Binder edits against a DUF4326 domain-containing protein

The target is a DUF4326 domain-containing protein from Actinomycetes, or possibly one domain of it.

Target sequence: MSPTATNPPGMTRCRCICPNGCDCGCTCPAVIELRAEQAARRAANGGPIRIQRKRIPGWRKPEGAVYVGRGSRWGNPYRLGDTQVRMPGIDGSEWQHEGRLGKTSGQQHAFVHPDKTITWHLVHDATAEQVIELYRRWLTGRPELLAVAREQLAGRDLMCWCPLPEPGQPDHCHAAHLITLANAPKENPPA

Starting minibinder: QKPFFIIFEYTNDPDVEFSEKKFKVIIYDRETGKTTTKIMSAEETEEFLQDVNFYDYDVIIIQI

Predicted complex (target, then binder):
Amino acid sequence: MSPTATNPPGMTRCRCICPNGCDCGCTCPAVIELRAEQAARRAANGGPIRIQRKRIPGWRKPEGAVYVGRGSRWGNPYRLGDTQVRMPGIDGSEWQHEGRLGKTSGQQHAFVHPDKTITWHLVHDATAEQVIELYRRWLTGRPELLAVAREQLAGRDLMCWCPLPEPGQPDHCHAAHLITLANAPKENPPA
Amino acid sequence: QKPFFIIFEYTNDPDVEFSEKKFKVIIYDRETGKTTTKIMSAEETEEFLQDVNFYDYDVIIIQI
């Protein structure tokens, strides 16, 4: 058990909730435990980790972390609840980006090809997994943007609002995939 | 814990670069009840979002 925590001068309770880059000198047991947890996650990950941004009193972005959610250039342009896929894709794939919401989900819709032939495709609202896969395709298809990610984000913890997954479960946040792409040792061509 | 609120009206136009985007940013101060509206460039919006305290503020971001 860590010693009793001391609050920073002038505070009635500890408000240090951003252990990466906070320099308040807080010895609060909860902060010490969080830092230890994050260090263990970095060791297991072999590098930077994904941080969940919080909306609680006193919470501050850890120094060196970067917000990569919506409103930043790194945000996922594909939105759950506003993205549809078609099955099969017109390119023969299992599924392909259809567009924004506008078609009845779960029904067949005609696709008119440039040569005027017509094929029929089942349109569904995209799943969370499909939205993240679209993000991966989008980012890897833009080598200049990926180069900027490697230059600016490599080695840095990335922050968004998504809840952290339970241990042993995949992280379906786009920020987790962005960490992988930005810290990869070699450039990856589009899939 | 009070809910936070971030809304984006439009996204995912593949022909529009991030640097070309502009946003109407509506900021509601939960303590005072006052609303401020600003037009921000993409870079200004990104910088704003890095450090804003969402415990004290609700924010609506509308791409224009």
């Amino acid at each position: 058990m860590s010693p009793t925590a001391t609050n920073p001068p002038g505070m009635t309770r500890c408000r240090c909730i951003c252990p990466n880059g906070c320099d308040c000198g807080c010895t609060c047991p909860a902060v010490i435990e969080l830092r230890a947890e994050q260090a263990a996650r970095r060791a297991a990950n072999g590098g930077p980790i994904r941080i969940q941004r919080k909306r609680i009193p006193g919470w501050r972005k850890p120094e060196g972390a970067v917000y990569v959610g919506r409103g930043s250039r790194w945000g996922n342009p594909y939105r759950l609840g506003d993205t549809q896929v078609r099955m099969p894709g017109i390119d023969g794939s299992e599924w392909q980006h259809e567009g924004r919401l506008g078609k009845t989900s779960g029904q067949q819709h005609a696709f008119v090809h440039p040569d005027k032939t017509i094929t029929w495709h089942l349109v569904h609202d995209a799943t969370a997994e499909q939205v993240i896969e679209l993000y991966r395709r989008w980012l890897t298809g833009r080598p200049e943007l990926l180069a900027v990610a490697r230059e600016q984000l490599a080695g840095r913890d990335l922050m968004c609002w998504c809840p952290l997954p339970e241990p042993g479960q995949p992280d379906h946040c786009h920020a987790a995939h962005l960490i992988t792409l930005a810290n990869a040792p070699k450039e990856n061509p589009p899939a | 814990q009070k809910p936070f609120f971030i809304i984006f009206e439009y996204t995912n136009d593949p022909d529009v670069e991030f640097s070309e985007k502009k946003f109407k940013v509506i900021i509601y101060d939960r303590e005072t009840g006052k609303t401020t509206t600003k037009i921000m460039s993409a870079e200004e919006t990104e910088e704003f979002l890095q450090d804003v305290n969402f415990y004290d503020y609700d924010v609506i971001i509308i791409q224009i």

Every structure and outcome described here is computed, and none has been measured.

The binder edit Glu46→Gly decreases predicted affinity relative to the starting design, which remains the reference. From the binder's helix, Glu46 lies against target Ser72 and Arg73, forming a salt bridge with the arginine and a hydrogen bond to its backbone. Glycine keeps none of these contacts, and binder Pro3 loses its backbone hydrogen bond to target Arg55. The lost contacts probably account for the decrease, perhaps along with glycine's tendency to loosen a helix.

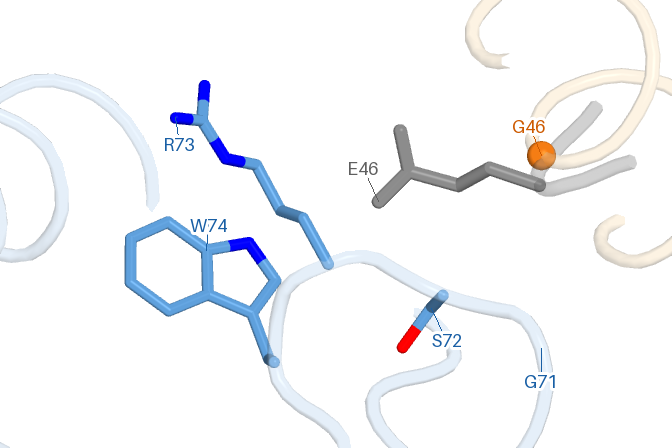
Glu46→Gly, with the old side chain in gray, the new residue in orange and target Gly71, Ser72, Arg73 and Trp74 in blue. Dashes in these pictures mark polar contacts in a single prediction; some don't hold up in repeat predictions, and the text doesn't count them.

Ser19→Tyr + Thr45→Val + Gln50→Asn scores below the reference. The loop tyrosine reaches target Arg73 with packing and a hydrogen bond that serine lacked, while Val45, like threonine, only grazes target Gly71. In the helix, the shorter Asn50 keeps the hydrogen bond to the backbone of target Tyr67, but loses glutamine's packing there and its backbone bond to target Arg53. The binder also shifts, gaining salt bridges to target Arg13, so the decrease is hard to trace to any one edit.

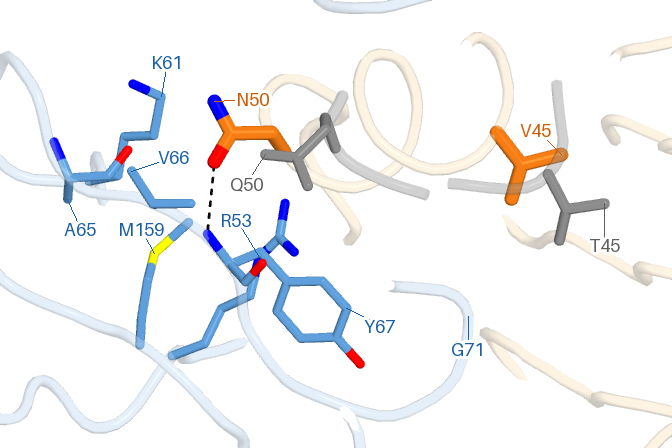
Gln50→Asn and Thr45→Val near target Arg53, Tyr67 and Gly71.

With Tyr10→Asp + Asn12→Tyr + Phe18→Met + Asp58→Val, predicted affinity decreases sharply, and the binder can no longer be placed reliably. In the reference, Asn12 touches target Pro77, Phe18 covers target Ser72 and Arg73, and Asp58 pairs with target Arg55. Removing the ring or the charge pair could be costly, but there are no dependable new contacts to compare.

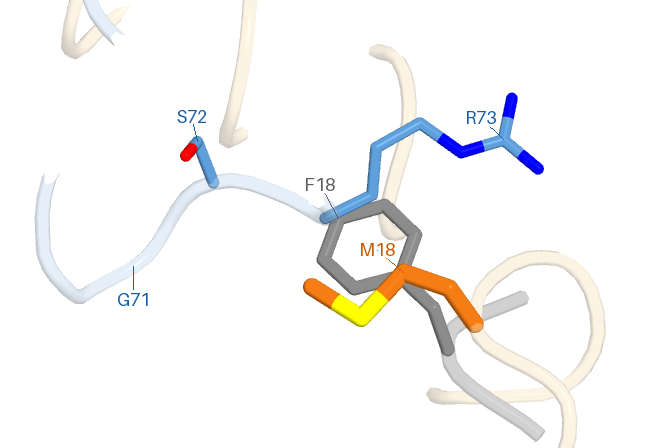
Phe18→Met beside target Gly71, Ser72 and Arg73.

Tyr28→Thr increases predicted affinity, and this design becomes the reference. Neither residue, on the binder's second strand, makes a lasting contact with the target. Elsewhere, binder Arg30 takes over from binder Tyr55 in packing against target Arg55. Threonine suits β-strands and may act through the fold, but the contacts alone do not explain the gain.

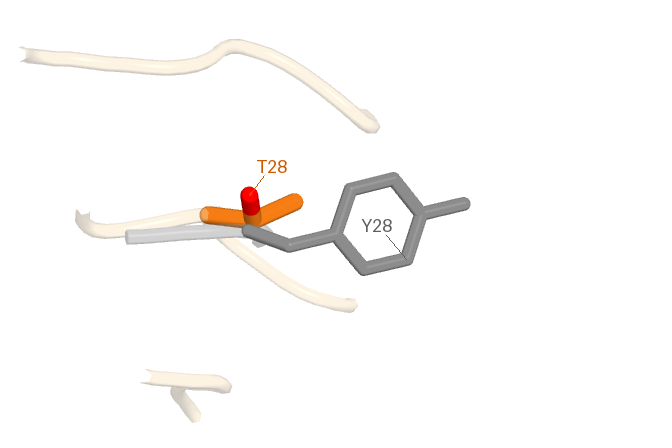
Tyr28→Thr, with no target residue near enough to be drawn.

Asn12→Leu + Phe18→Tyr + Tyr55→Phe scores far below the reference. All three loop residues add contacts. Leu12 extends from target Pro77 to Arg70 and Gly75, Tyr18 adds a hydrogen bond to the backbone of target Gly71, and Phe55 touches target Arg55 as well as Ile56 and Pro57. However, the binder moves, and its Glu46 loses the hydrogen bond to the backbone of target Arg73. The added contacts may come at the price of a poorer overall fit.

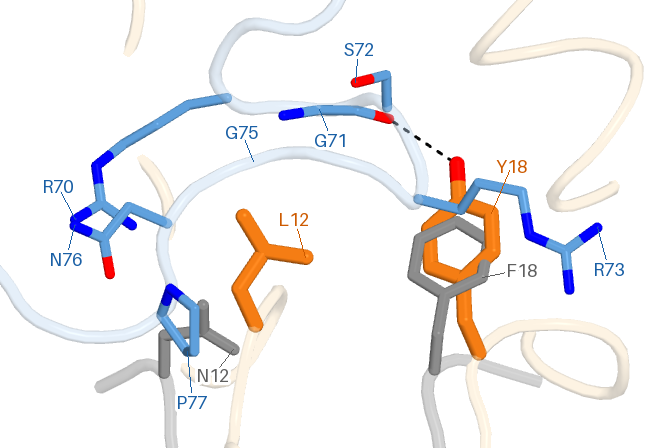
Asn12→Leu and Phe18→Tyr along the target loop from Arg70 to Pro77.

Tyr10→Glu + Arg30→Tyr + Ala42→His + Tyr55→Phe greatly decreases predicted affinity and leaves the binding geometry uncertain. In the reference, Arg30 rests against target Arg55 despite their like charges, Tyr55 lies on target Ile56 and Pro57, and the other two residues have no persistent partner. Tyr55→Phe is shared with the preceding design, which casts suspicion on it, although neither design isolates it.

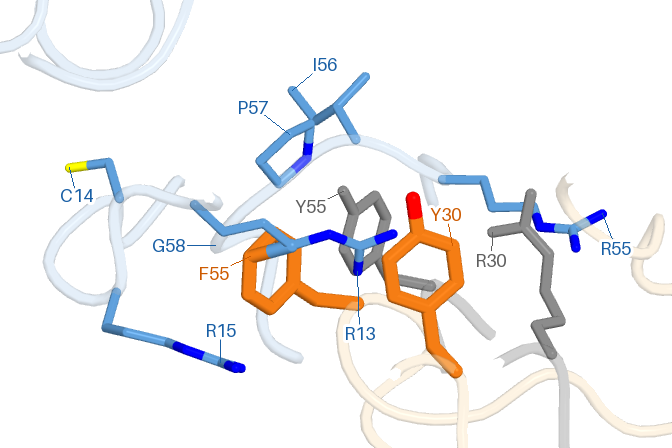
Tyr55→Phe and Arg30→Tyr near target Arg15, Arg55, Ile56 and Pro57.

Ser19→Tyr + Lys21→Leu + Gln50→Asn scores above the reference, and all three edits are carried forward. Tyr19 gains packing against target Arg73, whose flat, charged end is a natural partner for an aromatic ring. Position 21 stays out of the interface, and Asn50 here preserves glutamine's contacts with target Arg53 and Tyr67. Binder Tyr10 gains hydrogen bonds to target Arg70 and Gly71, the salt bridge to Arg73 passes from binder Glu46 to Glu17, and one between binder Asp51 and target Lys61 is lost. Tyr19 and Asn50 also appeared in a design that scored below its reference, so the residues accompanying them seem to matter.

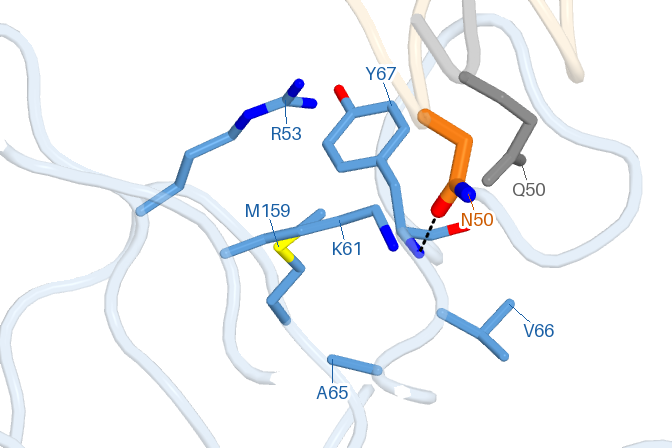
Gln50→Asn among target Arg53, Lys61 and Tyr67.

For Asp58→Tyr, predicted affinity decreases steeply, and no reliable complex emerges. Asp58, on the binder's fourth strand, forms a salt bridge with target Arg55. Tyrosine removes the negative charge and adds considerable bulk. Because the edit stands alone, the effect belongs to this position, and the lost charge pairing is a likely cause.

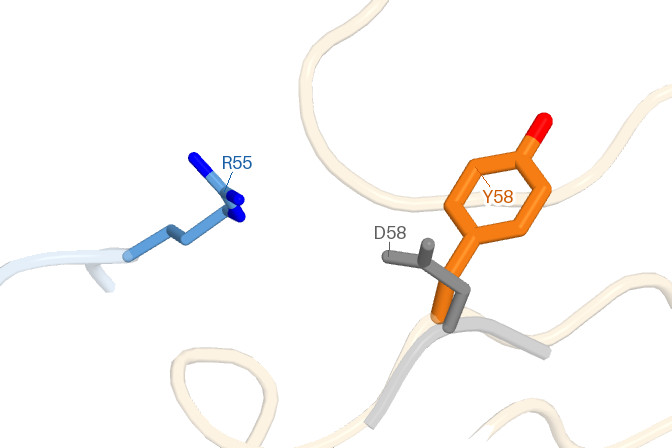
Asp58→Tyr beside target Arg55.

The design with Phe18→Trp + Arg30→Val + Glu31→Gln + Val52→Asn scores far below the reference. Trp18 still covers target Ser72 and Arg73 but loses Gly71, and binder Phe8 and Tyr10 give up contacts with the same loop. Val30 relieves the like-charge approach to target Arg55 but hardly reaches it. Neutral Gln31 forfeits glutamate's salt bridges to target Arg13 and Arg15, while Asn52 keeps the backbone bond to target Arg53. Both the lost charge pairs and the looser hold on the loop may contribute.

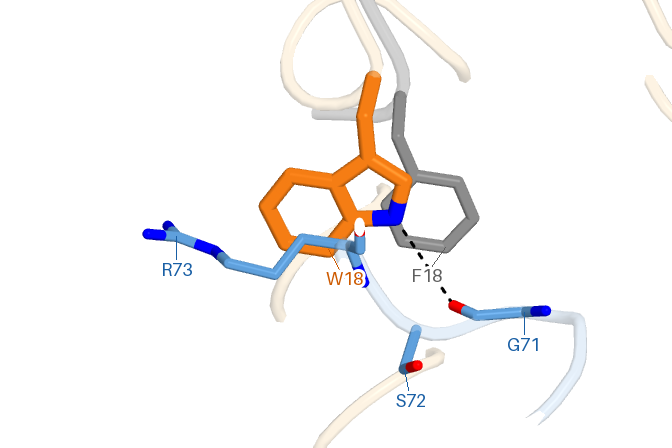
Phe18→Trp next to target Gly71, Ser72 and Arg73.

With Lys2→Gly + Phe8→Ile + Thr35→Ile + Thr45→Val, predicted affinity increases, and the four edits join the reference. On the first strand, Ile8 retains phenylalanine's packing against target Arg70 and Gly71 and adds a backbone hydrogen bond to Arg70. Val45 settles onto Gly71, which threonine only brushed, and binder Tyr10 now leans on both target residues. Gly2 just reaches target Trp161, and position 35 remains out of contact. Glycine leaves the target's backbone open to close nonpolar packing, and a snugger fit around Gly71 may outweigh the contacts that binder Thr11 and Asn12 lose, though no single edit can be credited.

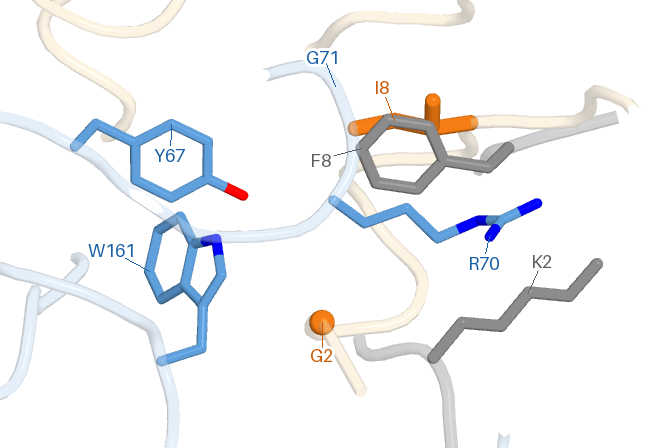
Phe8→Ile and Lys2→Gly with target Tyr67, Arg70, Gly71 and Trp161.

Ile8→Val + Phe18→Met + Glu46→Ser brings a large decrease in predicted affinity. The smaller Val8 holds target Arg70 but no longer reaches Gly71. Met18 loses all of the ring's contacts with target Gly71, Ser72 and Arg73, and binder Tyr10 loses its packing and its backbone bond to Arg70. Ser46 keeps the contacts that glutamate made, which suggests that the trouble lies more in the packing lost at positions 8 and 18.

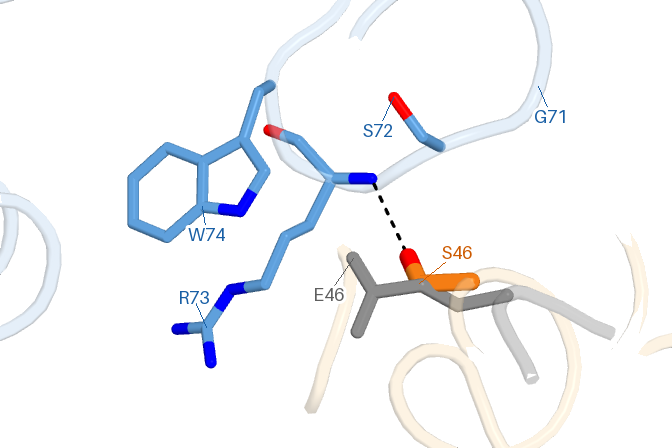
Glu46→Ser near target Gly71, Ser72, Arg73 and Trp74.

Asn12→Gln + Tyr19→Phe + Phe54→Met scores below the reference. There, Asn12 hydrogen-bonds to target Arg70 and Asp82 and touches Arg79, whereas the longer glutamine merely rests on target Pro77. Phe19 keeps tyrosine's packing with target Arg73. Met54 retains the contact with target Trp161 and the backbone bond to Arg55, but loses the ring's contact with Arg53. The losses at loop positions 12 and 54 are plausible causes, and a restored salt bridge from binder Glu46 to Arg73 does not rescue the design.

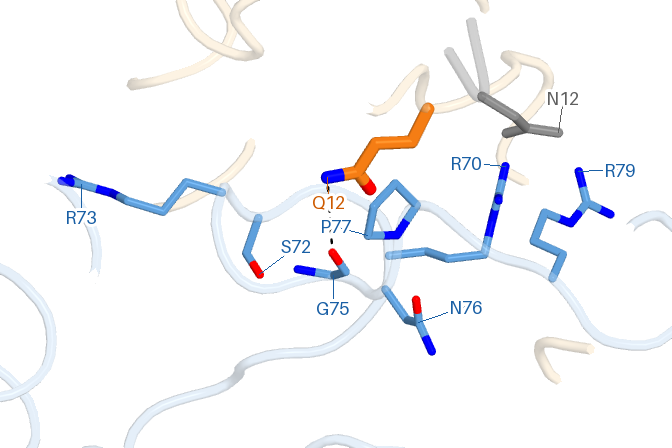
Asn12→Gln near target Arg70, Pro77 and Arg79.

With Tyr10→Gln + Glu46→Leu + Asn50→Arg + Asn53→Met, the design scores far below the reference and has no trustworthy placement. Tyr10 had gripped target Arg70 and Gly71, Glu46 and Asn50 had bonded to the target backbone at Arg73 and Tyr67, and Asn53 had only skimmed target Trp59. Leucine's side chain cannot hydrogen-bond, and arginine brings positive charge to an already basic surface. Either change, or the loss of the ring at position 10, could be responsible.

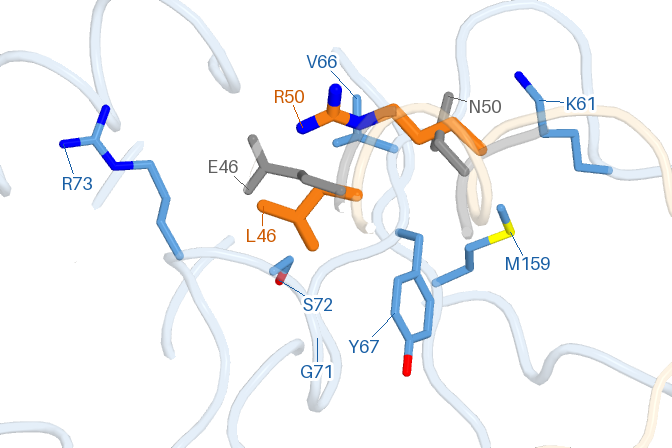
Asn50→Arg and Glu46→Leu laid onto the reference pose, near target Lys61, Tyr67, Ser72 and Arg73.

Gly2→Gln leaves predicted affinity about unchanged, and the reference keeps glycine. This residue near the binder's N-terminus trades a glancing contact with target Trp161 for one with target Arg70. Binder Asp56 loses its salt bridge to target Arg15, apparently at little cost.

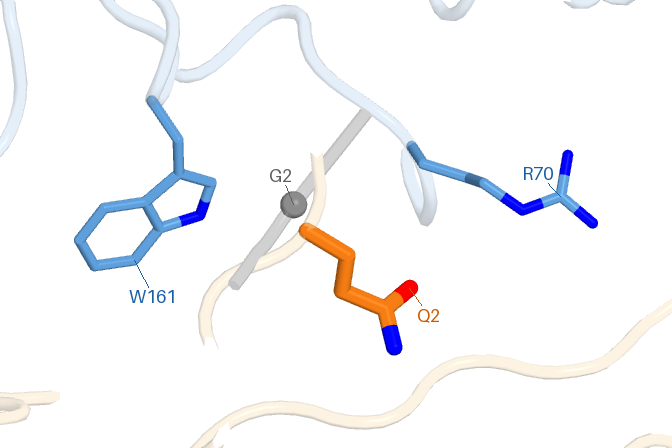
Gly2→Gln with target Arg70 and Trp161.

Pro14→Gln + Phe18→Leu + Tyr55→Trp decreases predicted affinity by a wide margin, and the binder's position becomes uncertain. In the reference, Pro14 nestles against target Pro77 and Tyr78, with a backbone hydrogen bond to target Trp138. Phe18 spans target Gly71 to Arg73, and Tyr55 covers target Ile56 and Pro57. A more flexible loop, a missing ring and a bulkier ring are all possible causes that this design cannot separate.

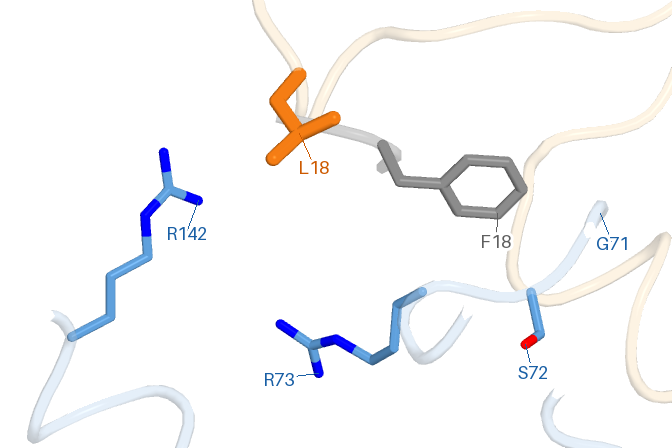
Phe18→Leu laid onto the reference pose, near target Gly71, Ser72, Arg73 and Arg142.

The best design overall carries Lys2→Gly + Phe8→Ile + Ser19→Tyr + Lys21→Leu + Tyr28→Thr + Thr35→Ile + Thr45→Val + Gln50→Asn. It scores far above the starting design, and its interface is predicted with confidence.

Final sequence: QGPFFIIIEYTNDPDVEFYELKFKVIITDRETGKITTKIMSAEEVEEFLNDVNFYDYDVIIIQI

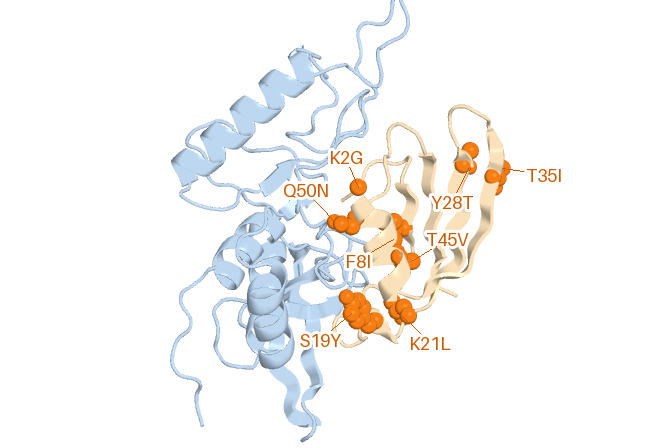
The final complex, with the target in pale blue, the binder in pale orange and the side chains that differ from the start as orange spheres.

The predictions favor a binder that closely encloses the target loop from Arg70 to Arg73. Binder Ile8, Tyr10, Phe18 and Val45 supply nonpolar and aromatic surface around target Gly71, Tyr19 lays a ring against Arg73, and a polar residue at position 46 bonds to the loop's backbone. Nearby, binder Asn12 offers a short amide to target Arg70 and Asp82, and Pro14 fits against target Pro77 and Tyr78.

On the patch around target Arg53, Arg55, Tyr67 and Trp161, the predictions favor an acid at binder position 58, an amide at 50, and the rings of Phe54 and Tyr55, supported by backbone hydrogen bonds from positions 49, 52 and 54. Away from the interface, they prefer threonine to tyrosine at binder position 28.

The clearest edits to avoid, each tested alone, are glycine at 46 and tyrosine at 58. Every design that replaces Phe18 or Tyr55 also scores far below its reference, although always with other edits present. Added contacts that come with a shift of the whole binder bring no gain in predicted affinity here.